The target is a bacterial NADPH-dependent FMN reductase.

Target sequence: MTSTSQPFIVGLGGTLRANSSTERALRFCLRSVEEQGGRTRLFSAEDIDLPMYAPHELERTPRALDLVKSLRDADAVVVGSPGYHGAVSGLVKNALDYIEDLREDPRVYLDNTPWGCISCAYGWQAAVGTLTQLRSIGHALRAWPTPLGVAINSADPIWDPSGELADTDQGKAVANQLELLATQVLAFAQTNRE

Starting binder sequence: SDKEIVEYVFEWILVDIQILGDLYGDEELAEELKEYAREEFANVSGKDAWKVWFRLLRLSHRAFLERARR

Structure prediction before any mutation:
């Protein structure tokens, strides 16, 4: 009982445009995390507009330091990326490269850290392909991808005019998946901390 | 359904093990771990599938790291 503080879940991803589909999906997932008792921080848009990662550069911008510190403290991570040209976006990948700064930490990279994946792409093959790449990146960072990943096909009209998940079969399905992803991420974070 | 949950989780653990095999350049260990996963999922209920997955993923990460260190 007293050993279980509030788990800290870091969300990371999106595009440089505010309120992208990827960012909205991340916000929905993290809201669900908070409703289930977790604490969250989201890094999106300008928060991940970072210099190209340079491993030998000793100086880091305040944004990069903030990101790396939050990832160091995270009990789990949820990553969301659009699919561009058969891969995760350069923006998201560059932000993830900053995890190399944790290479000599007691917890190397994201060792033993649950890793939730969200992809947004046009067409199911692109969305699933991007999701699989996010899982591969997680494994390379020694993270543990959750069994559920959420692939979002941008061809489906899942957002209403207000920017919330639409009250349609497709929107409800995505909402259920994002809620389940939040549940898995929290459950594994709590189990791992015990 | 229970069977569908087990199949879903099982398919992803095989993908995860193969990703690790590729990352570490160790196909022999990947095949050993996939066979072990098949054995562990043979009689698993949907309720327990997530726990078996978690244990196998932890085991697999540890196995690949330990073998690479040698």
């Amino acid at each position: 009982m007293t050993s279980t503080s509030q788990p800290f879940i870091v969300g990371l991803g999106g595009t440089l445009r505010a309120n992208s589909s990827t960012e909205r999906a991340l916000r929905f997932c993290l809201r669900s995390v908070e409703e289930q008792g977790g604490r969250t921080r989201l890094f999106s848009a300008e928060d991940i507009d970072l210099p190209m990662y340079a491993p030998h550069e000793l100086e880091r911008t305040p944004r990069a330091l903030d990101l790396v510190k939050s990832l160091r403290d995270a009990d789990a991570v949820v990553v969301g990326s659009p699919g561009y040209h058969g891969a995760v976006s350069g923006l998201v990948k560059n932000a993830l490269d900053y995890i190399e700064d944790l290479r000599e930490d007691p917890r190397v990279y994201l060792d033993n850290t649950p890793w939730g994946c969200i992809s947004c792409a046009y067409g199911w093959q692109a969305a699933v392909g991007t999701l699989t790449q996010l899982r591969s990146i997680g494994h390379a960072l020694r993270a543990w991808p959750t069994p559920l990943g959420v692939a979002i096909n941008s061809a489906d009209p899942i957002w209403d005019p207000s920017g919330e998940l639409a009250d349609t079969d497709q929107g409800k399905a995505v909402a259920n998946q994002l809620e389940l992803l939040a549940t898995q991420v929290l459950a594994f974070a709590q189990t791992n901390r015990e | 359904s229970d069977k569908e949950i087990v199949e879903y989780v099982f398919e992803w653990i095989l993908v995860d093990i193969q990703i690790l095999g590729d990352l570490y350049g160790d196909e022999e260990l990947a095949e050993e771990l996939k066979e072990y996963a098949r054995e562990e999922f043979a009689n698993v209920s949907g309720k327990d599938a997530w726990k078996v997955w978690f244990r196998l993923l932890r085991l697999s990460h540890r196995a690949f790291l330990e073998r690479a260190r040698r």

All structures and binding effects here are computed predictions that only experiments could confirm.

What happens when the binder takes three edits at once, Trp12 to Asp, Trp53 to Ser and His61 to Met? The modelled interaction gets much weaker, and the starting sequence remains the working design. Originally, Trp12 in helix 1 lies against the target's Arg135, while Trp53 in helix 3 covers its Pro145, Thr146, Pro147 and Phe188. Binder His61 hydrogen-bonds to the target's His139 and Ala143 backbone. The variant cannot be placed reliably on the target. Losing aromatic surface and hydrogen bonds is a plausible cause, though no single edit can be blamed.

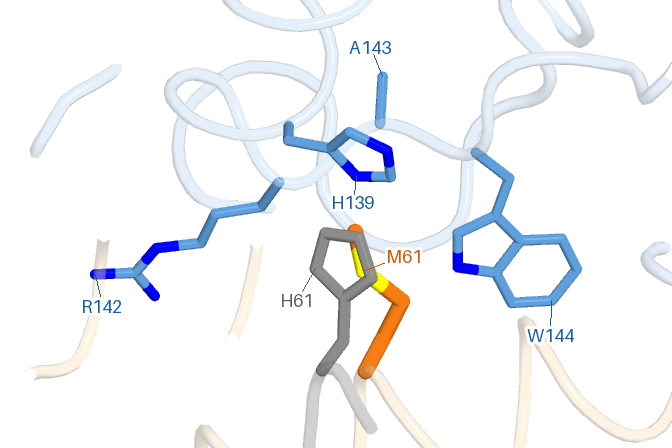
His61 to Met near target His139, Arg142, Ala143 and Trp144, with the old side chain gray, the new one orange and target residues blue. Here and below, any dashes link polar atoms that lie close in one sampled model; some don't hold up in repeat predictions, and the text doesn't count them.

How does helix 1 respond to Ile19 to Ala with Leu20 to Arg? This pair greatly weakens the modelled interaction and is dropped. Both original side chains touch target His139, and Ile19 also meets target Ser136. No dependable binding arrangement emerges, perhaps because alanine is too short and arginine too polar to replace that nonpolar cover.

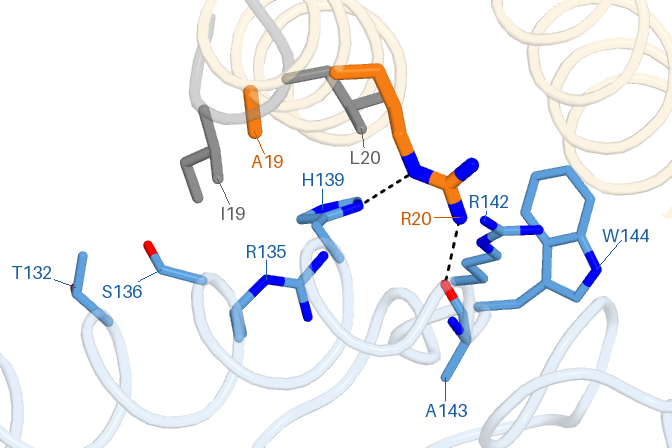
Ile19 to Ala and Leu20 to Arg, with target residues including Ser136 and His139.

What follows from Phe54 to Val and Leu65 to Ala in helix 3? The modelled interaction gets weaker, so neither edit stays. Valine still reaches the target's Trp144 and Phe188 but misses its Thr191, and alanine gives up leucine's steady contact with target Arg142. The smaller side chains probably bury less surface, despite contacts gained elsewhere.

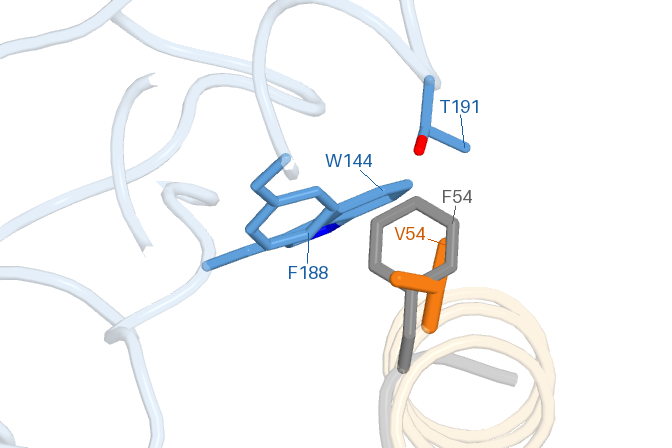
Phe54 to Val beside target Trp144, Phe188 and Thr191.

What does Trp53 to Tyr do on its own? It makes the modelled interaction much stronger and enters the working design. Tyrosine keeps a ring against target Thr146, Pro147 and Phe188, and adds hydrogen bonds to target Arg135 and the Pro145 backbone. A ring tipped with a hydroxyl appears well suited to this spot, where polar partners border a nonpolar surface.

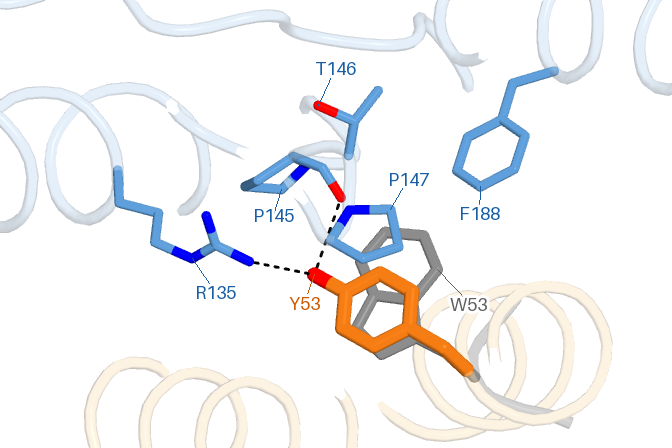
Trp53 to Tyr among target Arg135, Pro145, Thr146, Pro147 and Phe188.

Does Leu23 to Ile, in helix 1, make a difference? The modelled interaction stays about the same, and leucine is retained. Both isomers rest against target His139 and Ala140, which suggests that either branching pattern fits.

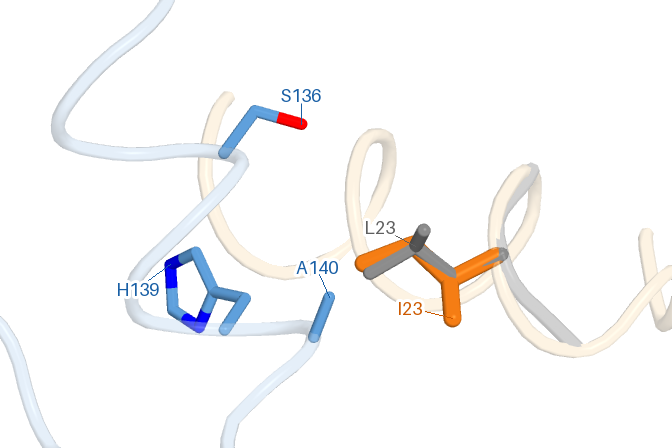
Leu23 to Ile next to target Ser136, His139 and Ala140.

How does the binder fare with Ile19 to Gln and Trp50 to Asp? The modelled interaction gets stronger, and both edits are carried forward. Glutamine preserves the contacts with target Ser136 and His139 while its amide hydrogen-bonds to the target's Thr132 backbone. In helix 3, Trp50 lies against target Ala187 and Phe188, whereas aspartate only grazes that area. The new hydrogen bond may help, but this trial cannot separate the two edits. Binder Arg69 also now sits near target Arg142, another positive charge.

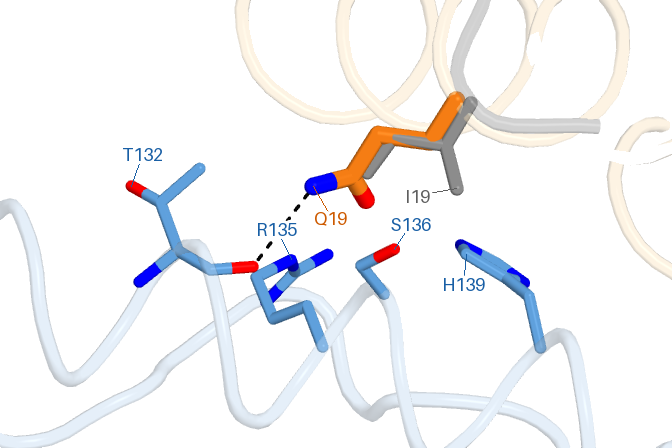
Ile19 to Gln with target Thr132, Arg135, Ser136 and His139.

What if Trp12 to Thr is paired with the reversal Gln19 to Ile? There is little change in the modelled interaction, so the working design stands. Position 12 trades target Arg135 for Pro147, and position 19 loses its bond to target Thr132. Elsewhere, binder Tyr8 gains a hydrogen bond to the target's Pro147 backbone, and binder Arg62 engages target Asp111 and Asn112. Gains and losses may cancel.

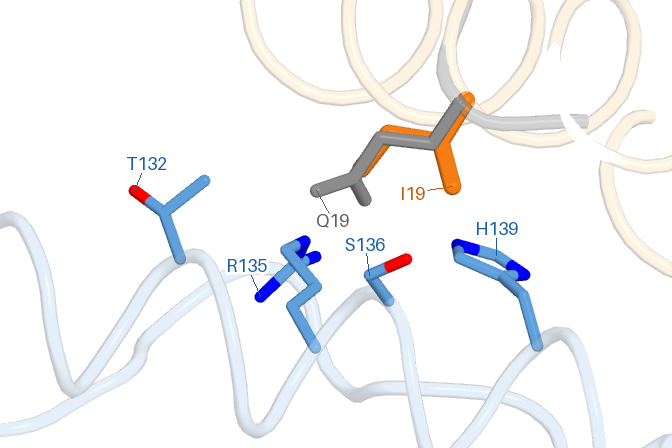
Gln19 to Ile facing target Thr132, Arg135, Ser136 and His139.

Where do Gln19 to Phe and Arg69 to Glu lead? They give a weaker modelled interaction and are set aside. Phenylalanine touches target Thr132, Ser136 and His139 but cannot make glutamine's hydrogen bond. Glutamate, at the end of helix 3, removes the like-charge pairing with target Arg142 without finding a lasting partner. Binder Leu23 also loses touch with target His139, so the bulky ring may disturb nearby packing.

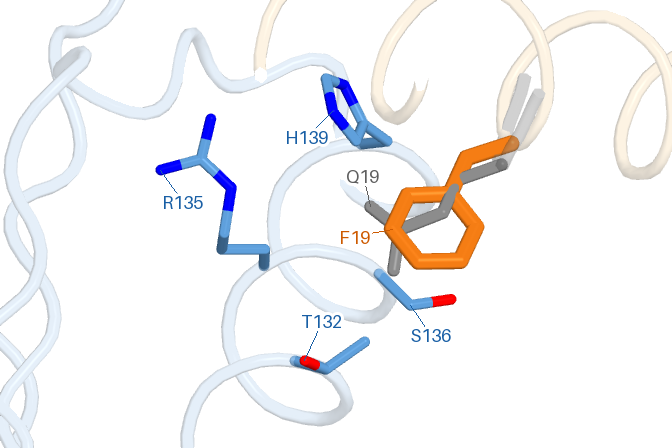
Gln19 to Phe alongside target Thr132, Arg135, Ser136 and His139.

What comes of Tyr8 to Phe, Ser45 to Glu and Arg58 to Lys? The modelled interaction is essentially unchanged, and the set is not adopted. In helix 1, either ring at position 8 meets target Leu148. In helix 3, lysine lies against target Trp144 as arginine does. Position 45, in a binder loop, has no consistent target contact in either form.

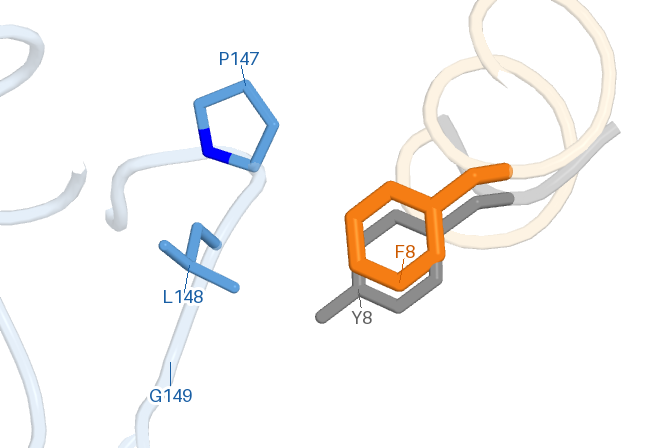
Tyr8 to Phe by target Pro147, Leu148 and Gly149.

How do Asp50 to Lys, Tyr53 to Thr and Arg58 to Trp act together? The modelled interaction becomes far weaker, and all three are discarded. Lys50 reaches target Phe188, and Trp58 stays on target Trp144. Thr53, however, lacks tyrosine's hydrogen bonds and its contact with target Thr146, while binder Phe54 loses target Phe188. Position 53 is the likeliest cause, given its earlier effect alone.

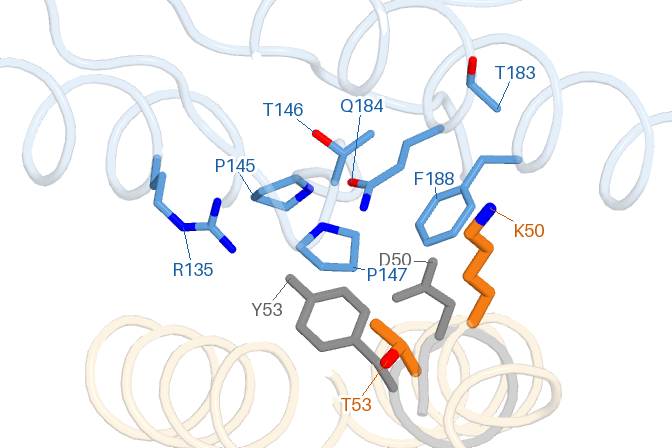
Tyr53 to Thr and Asp50 to Lys, with target residues including Arg135, Pro145, Pro147 and Phe188.

What about Arg58 to Met with Leu65 to Phe? The modelled interaction holds roughly level, leaving the working design as it is. Methionine takes over the contact with target Trp144, and phenylalanine the one with target Arg142. Both positions seem to accept different side chains that are long enough to reach.

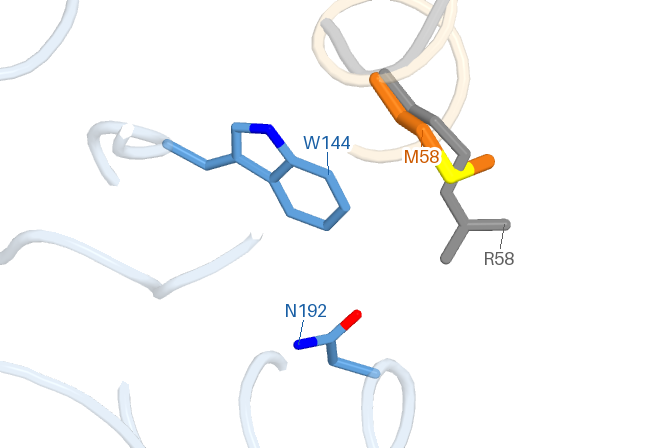
Arg58 to Met near target Trp144 and Asn192.

What is the effect of Leu65 to Arg alone? The modelled interaction is about as strong as before, so leucine stays. Arginine forms a salt bridge with target Asp111 but also lies against the positively charged target Arg142. Repulsion may offset the new attraction.

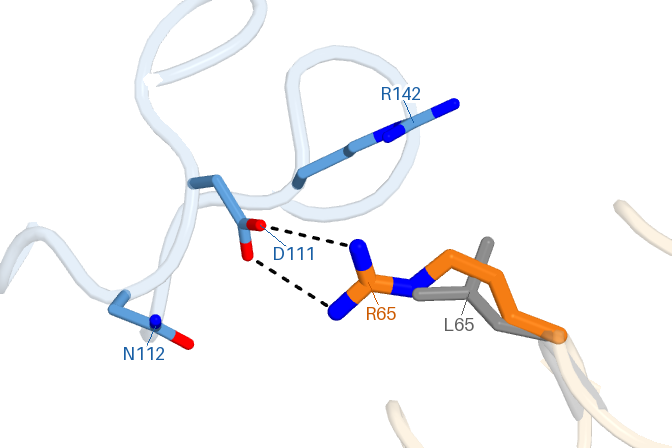
Leu65 to Arg with target Asp111, Asn112 and Arg142.

How do Asp16 to Glu and Arg58 to Glu turn out? The modelled interaction weakens sharply, and neither is kept. In helix 1, Glu16 preserves aspartate's salt bridge to target Arg135 and hydrogen bond to target His139, and it also touches target Pro145. Glu58 still meets target Trp144. Binder Tyr53, though, loses its hydrogen bond to Arg135. The longer acid may upset that network, but the charge reversal at position 58 could also contribute.

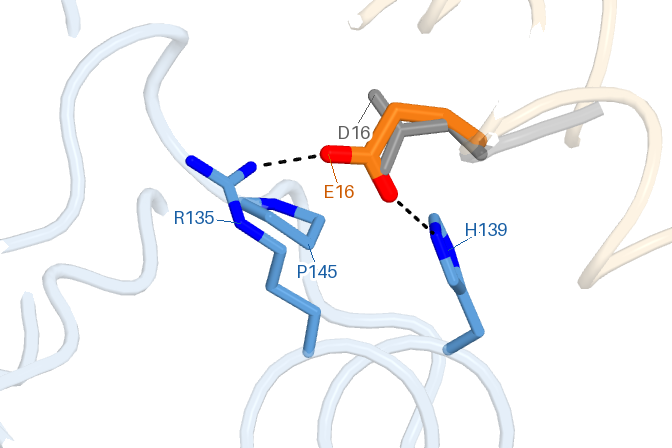
Asp16 to Glu beside target Arg135, His139 and Pro145.

What results from combining Tyr8 to Phe, Trp12 to Thr and Leu23 to Ile? The modelled interaction strengthens, and these helix 1 edits join the working design. Phe8 now touches target Pro147 as well as Leu148, position 12 shifts from target Arg135 to Pro147, and Ile23 keeps leucine's partners. Each edit has already appeared in a trial with little net effect. A closer fit around Pro147 is possible, but the contacts do not clearly explain the gain.

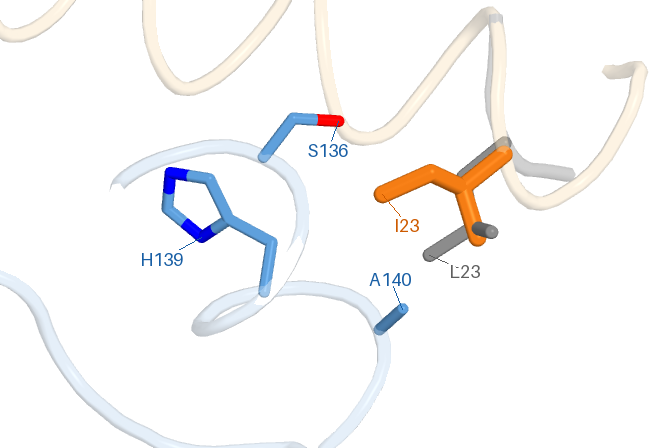
Leu23 to Ile shown against target Ser136, His139 and Ala140.

What do Tyr53 to Leu and Leu57 to His bring to helix 3? The result is a weaker modelled interaction, and the working design keeps its residues. Leu53 still contacts target Pro147 and Phe188 but forfeits tyrosine's hydrogen bonds. His57 retains the contacts with target Trp144 and Pro145 and adds its own bond to the Pro145 backbone, apparently without making up for the missing tyrosine.

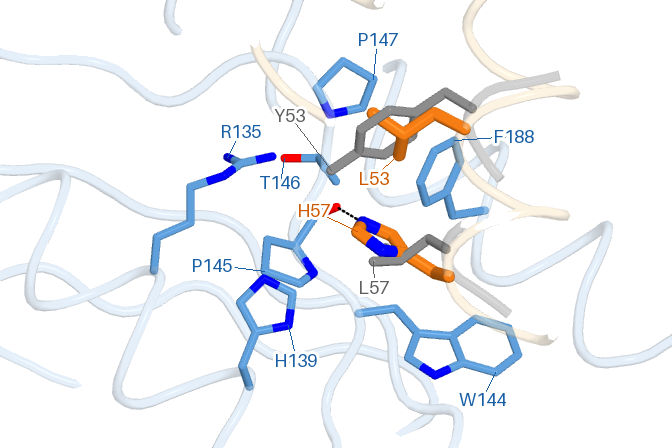
Tyr53 to Leu and Leu57 to His amid target residues including Arg135, Trp144, Pro145 and Phe188.

The best design overall carries Tyr8 to Phe, Trp12 to Thr, Ile19 to Gln, Leu23 to Ile, Trp50 to Asp and Trp53 to Tyr. Its modelled interaction is much stronger than the starting binder's, and its interface is predicted with confidence.

Final binder sequence: SDKEIVEFVFETILVDIQQLGDIYGDEELAEELKEYAREEFANVSGKDADKVYFRLLRLSHRAFLERARR

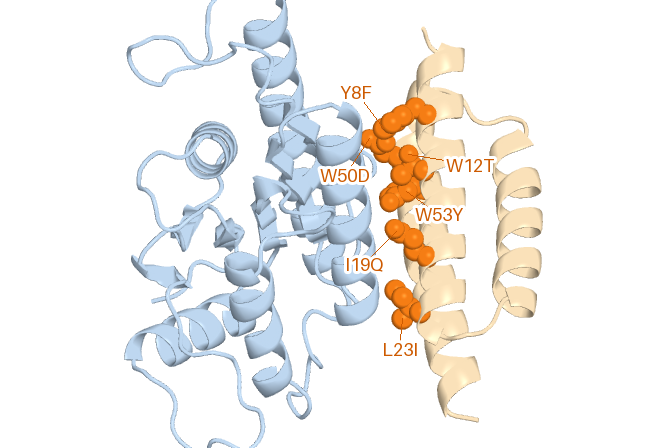
The whole final complex, with the target pale blue, the binder pale orange and side chains that differ from the start as orange spheres.

Against this target, the predictions most clearly favor tyrosine at binder position 53, where it both covers nonpolar surface and hydrogen-bonds to target Arg135 and Pro145. They also favor keeping the binder's polar Asp16, Gln19 and His61 around target His139, although that evidence comes from combined edits. Nonpolar binder side chains supply much of the rest: Phe8, joined by the small Thr12, at target Pro147; Leu20 and Ile23 at target His139; and Phe54 and Leu57 at target Trp144. Binder positions 58 and 65 tolerate several long side chains, and position 50 needs no large ring. The predictions disfavor combinations that replace Tyr53, shrink Phe54 and Leu65, put alanine or phenylalanine at position 19, or place glutamate at both 16 and 58.